# A helical minibinder against ExbD from Prevotellaceae

The starting design is a 92-residue minibinder with three helices, modelled against the biopolymer transport protein ExbD from Prevotellaceae. All structures and outcomes here are computed predictions, and none has been checked by experiment.

Target sequence: MLLVFFLVTTSIDSDSGLQRRLAPPPQSEEEAELVVRRSDMMRLDIAADNRLTCDGEDITPEELVRRIETFVESKRTKHVLSVHVDRSATYDTYFAMQNAIMAAYNNLRDRYARQRYGRPYAECDTKEKTMVAERYPQRISETTEGGGR

Starting design: NENEKLNRQILFLFRFIRFVLEDMYPISSPEARKEFSKLYKEVEEMEKEFKKSDLSVEDKKELIKAFKAFLSFLQSAQFQLFLEKSEEEESQ

In silico complex, binder last:
């Protein structure tokens, strides 16, 4: 029941405003690069052997948090995290990367909210959260396997 | 414990899905906002049902697979909104 309900809701009806208002996602990293400058992209990869790399360099999840924070702070609304995960990657490595990504955005937003509003991001009201999220928006692009090759 | 690890991973996916939806809401049209609010509430209800459930390890692995696919879909949709916003800023 839970899985069926979830799958039904994720098959967004063509009559909903969501599907009609979305452009097709990029099929490859090359398509994303046509509209986003390469200096504004940080590439995150999990290889078939479970190596986690950031712009081609091996990286730990802990250092990845700091690397993403620095990058997003410098690029703000222009940044893009380009994510590629090999089909053979373990769930443990995948979740370690996703935890690092989420932690980085939460750390940036929480520091800014405390500085601007005197309270943690989670305690901000709707208008305040919108302002903080617009300063540090999520900009994550995952390319599909085989796409654009 | 594998069962407890899978629980943490599923709960993380619920949080990340809501995290993406929260960012899509303010940059969306009024019509899309209604759909995002509906999805957000549905995700909250699914999490409540999951916490009360007694799913097998295999069922939990299938749920993770489905949620990873849904998260990837949402991130792609958010990326498209980002591209549209960037084009608007450049045209102004």
């Amino acid at each position: 029941m839970l899985l069926v309900f979830f799958l039904v809701t994720t098959s967004i009806d063509s009559d909903s405003g969501l599907q009609r208002r979305l452009a097709p996602p990029p099929q490859s990293e090359e398509e994303a690069e046509l509209v986003v400058r390469r200096s504004d992209m940080m590439r995150l990869d999990i290889a078939a052997d479970n190596r986690l790399t950031c712009d081609g360099e091996d990286i730990t999840p802990e250092e990845l948090v700091r690397r993403i924070e620095t990058f997003v702070e410098s690029k703000r609304t222009k940044h893009v995290l380009s994510v590629h995960v090999d089909r053979s990657a373990t769930y443990d490595t995948y979740f370690a990367m996703q935890n690092a990504i989420m932690a980085a955005y939460n750390n940036l937003r929480d520091r800014y909210a405390r500085q601007r509003y005197g309270r943690p991001y989670a305690e901000c009201d709707t208008k305040e959260k919108t302002m903080v999220a617009e300063r540090y928006p999520q900009r994550i692009s995952e390319t599909t396997e085989g796409g654009g090759r | 414990n594998e069962n407890e690890k899978l629980n943490r991973q599923i709960l993380f996916l619920f949080r990340f899905i809501r995290f993406v939806l929260e960012d899509m809401y303010p940059i969306s049209s009024p019509e899309a906002r209604k759909e995002f609010s509906k999805l957000y509430k549905e995700v909250e209800e699914m999490e409540k049902e999951f916490k009360k459930s007694d799913l097998s390890v295999e069922d939990k692995k299938e749920l993770i697979k489905a949620f990873k696919a849904f998260l990837s879909f949402l991130q792609s949709a958010q990326f498209q909104l980002f591209l549209e916003k960037s084009e608007e800023e450049e045209s102004q």

Binder helix 1 lies along a target helix, setting Gln9, Phe12, Leu13, Phe16 and Phe19 against a surface formed by the target's Phe95, Gln98, Asn99, Met102 and Tyr105. Salt bridges flank this row, from binder Lys5 to target Asp92 and from binder Asp23 to target Arg109. Helix 3 runs past the target's Tyr91 and Tyr94 to the stretch from Gln138 to Glu142. Helices 2 and 3 also meet the target's N-terminal region.

Each trial makes one replacement in the parent sequence, meaning the best design so far, and is judged against that parent.

## Trial 1: A66E

Ala66, in binder helix 3, only grazes the target's Leu7. Predicted engagement of the target wanes in the A66E variant, and the parent stays.

No reliable pose emerges, so the glutamate's contacts are unknown. The nearby N-terminal residues of the target are hydrophobic, and a carboxylate probably loses water there without finding a partner.

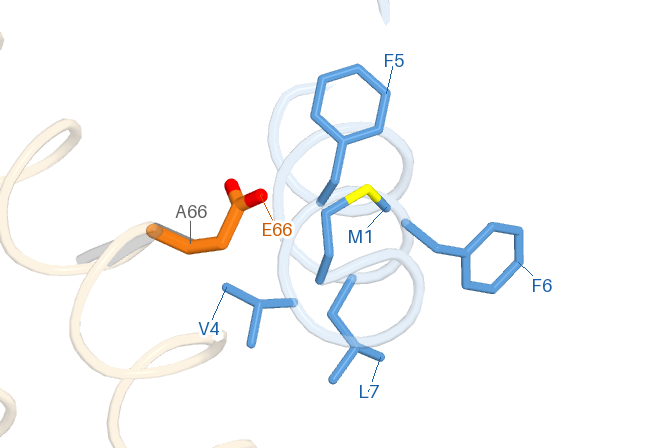
A66E beside target Val4, Phe5, Phe6 and Leu7, with the old side chain in gray, the new one in orange and the target's residues in blue. Only one of the repeated predictions is pictured each time, with dashes for its possible hydrogen bonds; the text counts only contacts that most of the models share.

## Trial 2: F73Y

Phe73, also in helix 3, rests against the target's Ile12. Introducing F73Y gives a predicted decline in binding, so it is not kept.

The variant cannot be placed on the target with confidence. Tyrosine differs only by a hydroxyl, which suggests that this nonpolar contact lacks either the room or a hydrogen-bond partner for it.

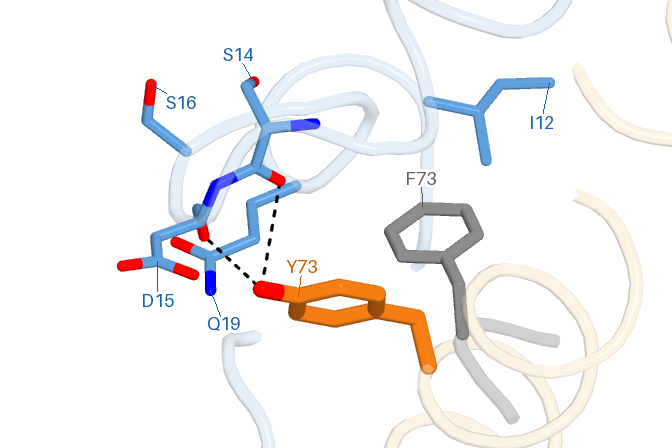
F73Y with target Ile12, Ser14, Asp15, Ser16 and Gln19.

## Trial 3: F12Y

Phe12 of binder helix 1 nestles among the target's Phe95, Gln98, Asn99 and Met102. The modelled reading of F12Y is a probable large loss in affinity, and the phenylalanine stays.

There is no dependable pose to inspect. With neighbors this close, the ring likely fits snugly, and an added hydroxyl would be crowded or buried unpaired.

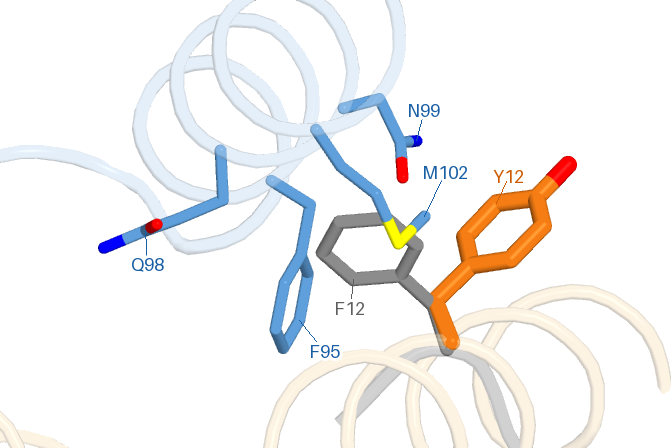
F12Y among target Phe95, Gln98, Asn99 and Met102.

## Trial 4: Q80E

Gln80 in helix 3 lies on the target's Ala23, Pro24 and Pro25 and hydrogen-bonds to the backbone of Pro24. Q80E is predicted to disfavor binding and is dropped.

Its placement is uncertain, but chemistry suggests a cause. A glutamine amide can donate a hydrogen bond to a backbone carbonyl, whereas charged glutamate, although nearly the same shape, cannot.

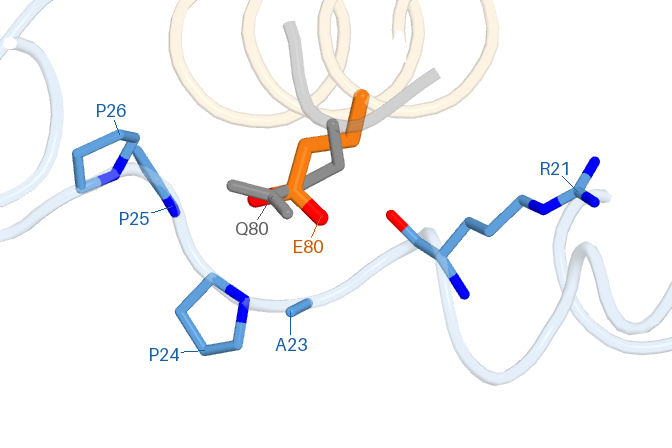
Q80E next to target Arg21, Ala23, Pro24, Pro25 and Pro26.

## Trial 5: Q9R

Gln9 in helix 1 leans on the target's Phe95. The model says Q9R greatly weakens the interface, leaving the starting design as the parent.

The target's Asp92 is close enough to make a salt bridge conceivable, yet no trustworthy complex forms. A flexible, charged side chain may suit the aromatic surface of target Tyr91 and Phe95 poorly, and binder Lys5 already pairs with the aspartate.

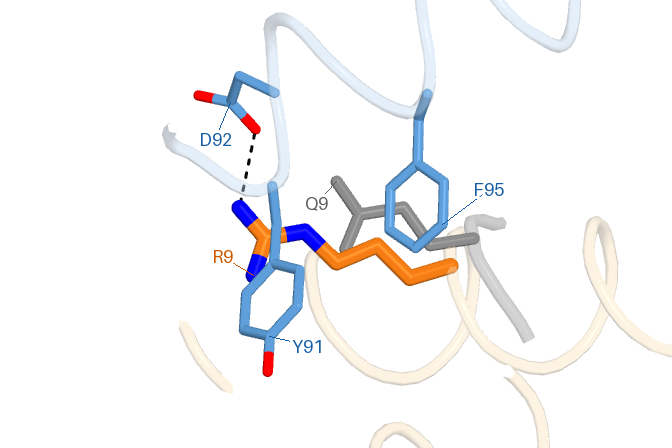
Q9R near target Tyr91, Asp92 and Phe95.

## Trial 6: E31D

Glu31 in helix 2 just brushes the target's Arg21. Computed engagement persists essentially unchanged with E31D, and the parent is retained.

The pose shifts, and the shorter Asp31 has no lasting contact with the target. The charge is conserved and the original contact is marginal, so there is probably little to lose.

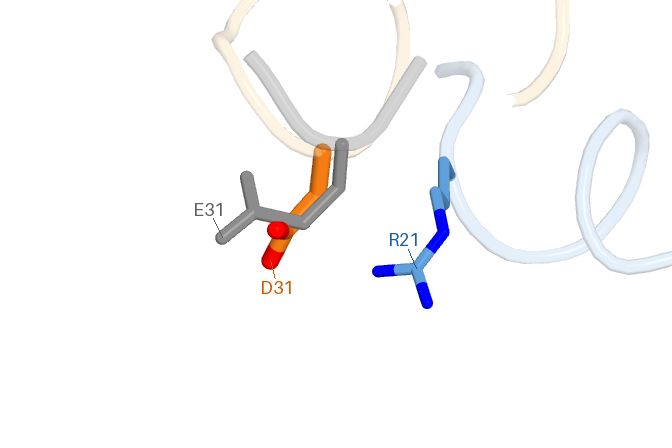
E31D and target Arg21.

## Trial 7: Q75K

Gln75 in helix 3 sits against Ile140, on a target strand. Introducing Q75K brings a predicted improvement in binding, and this variant becomes the parent sequence.

Lys75 keeps the Ile140 contact, lies along target Glu142 and forms a salt bridge with it, and hydrogen-bonds to target Gln98. As the pose adjusts, binder Phe79 reaches Ile140 and binder Gln80 leaves Ala23. Lysine seems well matched to this site because its hydrocarbon stem covers the isoleucine while its charged tip meets polar partners.

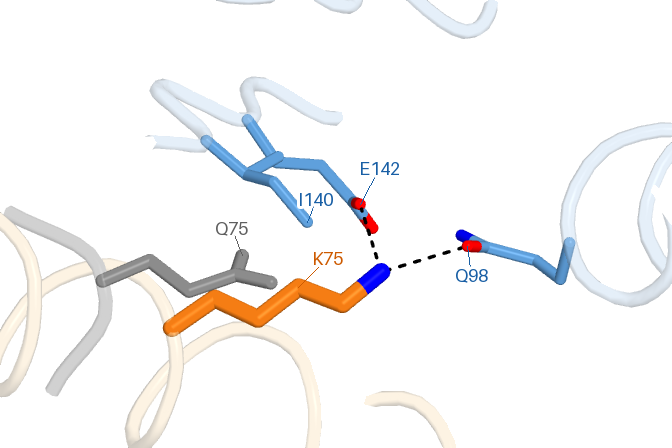
Q75K with target Gln98, Ile140 and Glu142.

## Trial 8: F67Y

Phe67 in helix 3 has no persistent contact with the target in the current parent. The modelled reading of F67Y is that affinity probably falls sharply, so it is discarded.

The variant has no well-defined pose, and the interface contacts do not explain the result. One possibility is that the hydroxyl disturbs packing among the binder's own helices.

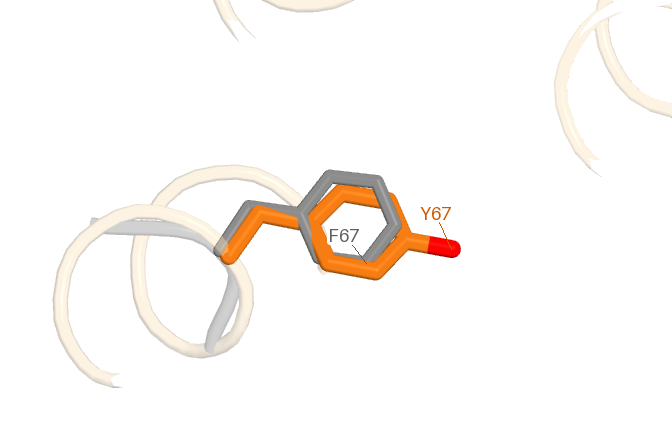
F67Y laid onto the parent's pose, with no target residue close enough to be drawn.

## Trial 9: P26L

Pro26, at the far end of binder helix 1, touches the target's Thr130. In this parent, P26L is predicted to disfavor binding strongly and is not carried forward.

Leu26 spreads over target Lys129, Thr130 and Ala133, and the binder shifts. Its Glu22 gains a salt bridge to Lys129, its Arg33 a hydrogen bond to Thr130, and its Phe82 a contact with Gln138. However, binder Phe19 loses Tyr105 and Arg109, and binder Ile64 loses Phe95. The new contacts at the edge appear to come at the cost of more valuable central packing.

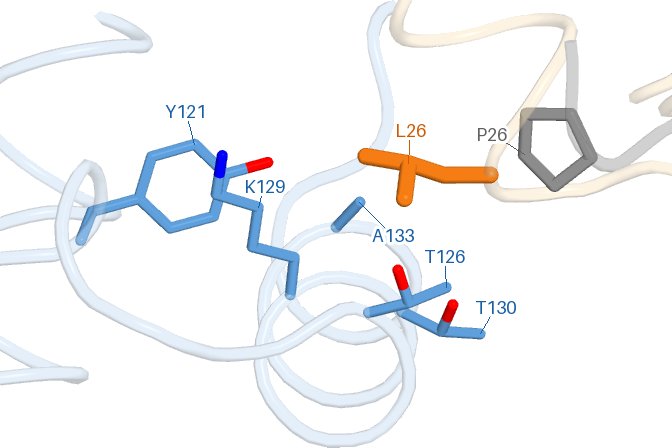
P26L with target Tyr121, Thr126, Lys129, Thr130 and Ala133.

## Trial 10: F70H

Phe70 in helix 3 contacts the target's Val4. The model says F70H weakens the interface severely, and the parent stands.

No convincing pose is found. Histidine is smaller and more polar than phenylalanine, so it is probably a poor cover for the greasy patch around target Leu3, Val4 and Leu7.

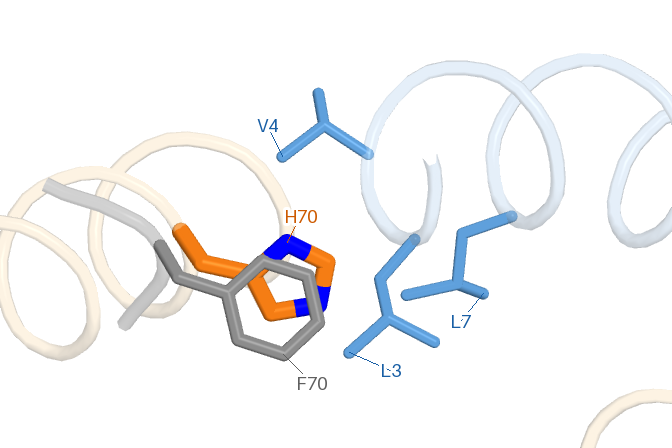
F70H laid onto the parent's pose, beside target Leu3, Val4 and Leu7.

## Trial 11: Q78T

Gln78 in helix 3 lies against Gln138, in a target loop. Predicted engagement drops steeply in the Q78T variant, which is set aside.

The model cannot settle on a placement. Threonine is short and branched next to the backbone, so it may both fall short of the loop and make the helix less stable.

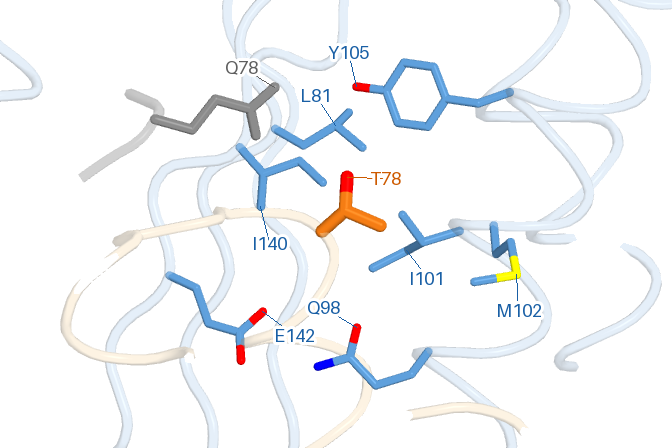
Q78T laid onto the parent's pose, with target Gln98, Ile101, Met102, Tyr105, Ile140 and Glu142.

## Trial 12: L13N

Leu13 in helix 1 presses on the target's Phe95. Introducing L13N gives a large predicted decline in binding, so the leucine remains.

Again the complex is poorly defined. Asparagine is close to leucine in size, but it offers a polar amide to an aromatic ring and favors helices less. Either difference could account for the loss.

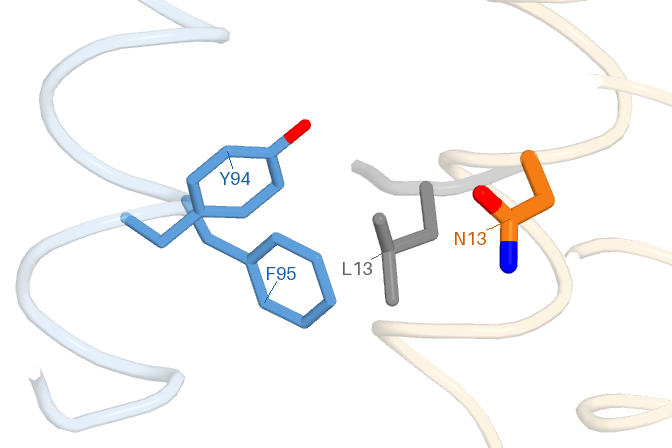
L13N beside target Tyr94 and Phe95.

## Trial 13: Q9Y

This trial returns to binder Gln9 and its contact with target Phe95. The modelled reading of Q9Y is a probable gain in affinity, and the new parent sequence carries Q9Y+Q75K.

Tyr9 stacks up against both Tyr91 and Phe95 of the target and hydrogen-bonds to Asp92. The pose moves, bringing binder Leu6 onto Tyr91 while binder Lys68 comes off it. Taken with the arginine result, this suggests that the site rewards an aromatic ring with a neutral donor more than a positive charge. The hydroxyl here also has an acceptor within reach.

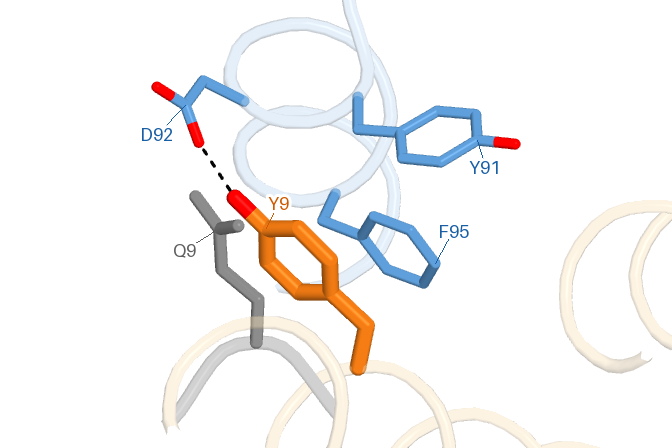
Q9Y with target Tyr91, Asp92 and Phe95.

## Trial 14: F12N

Binder Phe12 still sits among target Phe95, Gln98, Asn99 and Met102. F12N is predicted to disfavor binding heavily and is not adopted.

Asn12 makes only glancing contact with Phe95 and Asn99. Binder Phe16 picks up those residues and Tyr9 settles against Asp92, but binder Leu6 loses Tyr91 and Lys75 loses Ile140. The small amide probably leaves the site underfilled. Since tyrosine also fares badly here, both size and a nonpolar tip seem to matter.

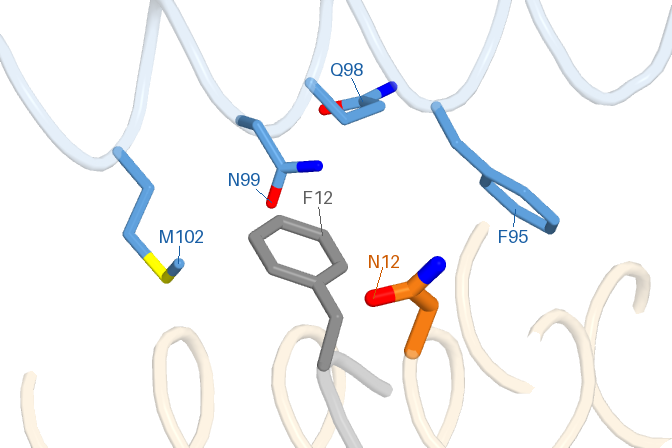
F12N among target Phe95, Gln98, Asn99 and Met102.

## Trial 15: E90Q

Glu90, near the binder's C-terminus in helix 3, makes no stable contact with the target. The model says E90Q leaves the interface about as strong as before, and the parent is kept.

Gln90 finds no regular partner either. This position seems too peripheral for its charge to count.

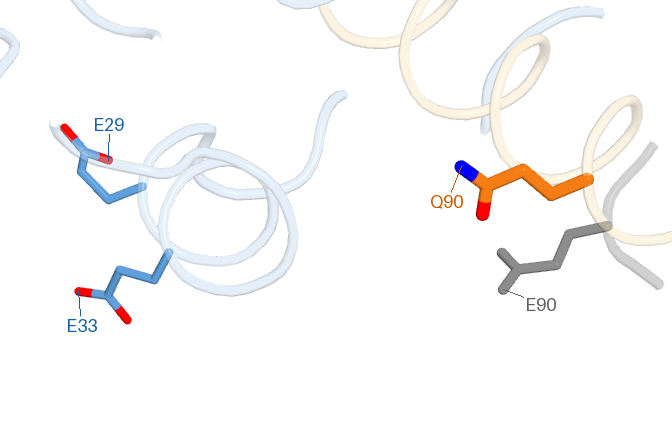
E90Q with target Glu29 and Glu33.

## Trial 16: L6D

Leu6, early in helix 1, now rests on the target's Tyr91. Computed engagement wanes greatly in the L6D variant, which is not retained.

Asp6 holds no contact with the target. Binder Lys68 returns to Tyr91, but Ile64 loses Phe95, Phe19 loses Arg109, and Asp23 loses its hydrogen bond to Gln138. Aspartate likely cannot cover the tyrosine ring and may be repelled by target Asp92. The distant losses suggest that this end of the helix helps to seat the rest.

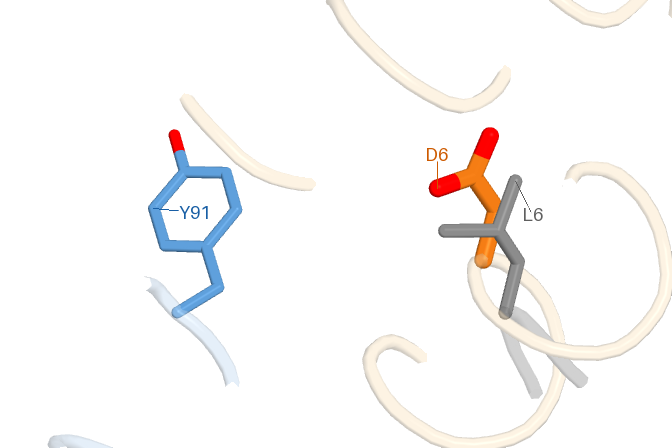
L6D and target Tyr91.

## Trial 17: P26L

Binder Pro26, which touches target Thr130, is replaced with leucine again, this time in the Q9Y+Q75K parent. Introducing P26L gives a predicted improvement in binding, and it is carried forward.

Leu26 lies against target Lys129 and Thr130. Binder Glu22 gains a salt bridge to Lys129 and Ser72 a hydrogen bond to Glu142, while the central contacts lost in trial 9 survive. The two parents differ only at position 9, so Tyr9 plausibly steadies helix 1 enough for leucine to add contacts without displacing the binder.

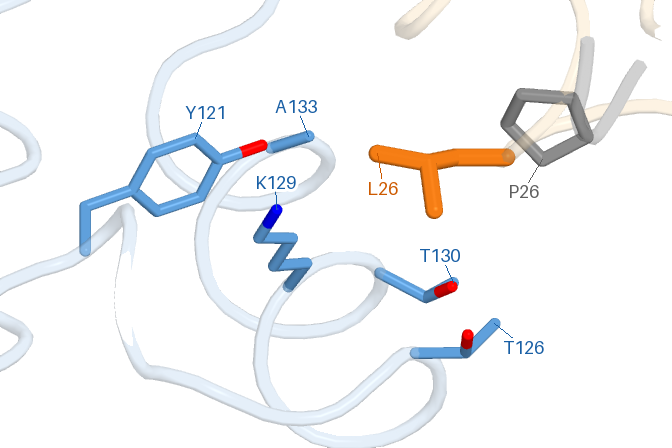
P26L in the Q9Y+Q75K parent, with target Tyr121, Thr126, Lys129, Thr130 and Ala133.

## The resulting design

The best design is Q9Y+P26L+Q75K. Its modelled interface is confident, and it is predicted to bind far better than the starting design.

Final sequence: NENEKLNRYILFLFRFIRFVLEDMYLISSPEARKEFSKLYKEVEEMEKEFKKSDLSVEDKKELIKAFKAFLSFLKSAQFQLFLEKSEEEESQ

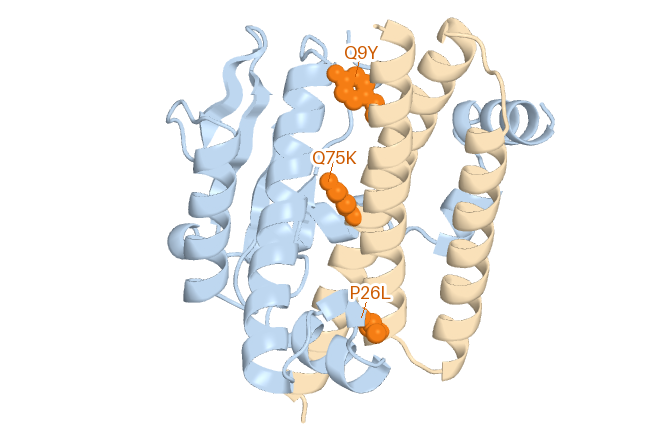
The whole final complex, with the target in pale blue, the binder in pale orange and the side chains of Q9Y+P26L+Q75K as orange spheres.

## What the target wants from a binder

The predictions favor a largely nonpolar row on binder helix 1, covering the target helix from Tyr91 to Arg109. Position 12 does best as phenylalanine and position 13 as leucine, while position 9 suits a tyrosine that joins the target's aromatic rings and bonds to Asp92. Leucine is preferred to aspartate at position 6. Binder Phe16, Phe19 and Ile64 and the salt bridges from Lys5 and Asp23 also belong to the final interface, although no trial replaces them.

On helix 3, the predictions favor lysine at position 75, facing target Gln98, Ile140 and Glu142, and glutamine over threonine at 78, against target Gln138. Leucine at 26 extends the interface to target Lys129 and Thr130, but is favored only with Tyr9 present.

The changes to avoid are mostly those that put polarity on nonpolar surfaces: a hydroxyl on binder Phe12, Phe67 or Phe73, asparagine at 12 or 13, histidine at 70, arginine at 9, and acids at 6 or 66. Glutamate at 80 is also disfavored. Conservative replacements at the peripheral positions 31 and 90 make little predicted difference, and added contacts at the rim appear to help only when the central packing holds.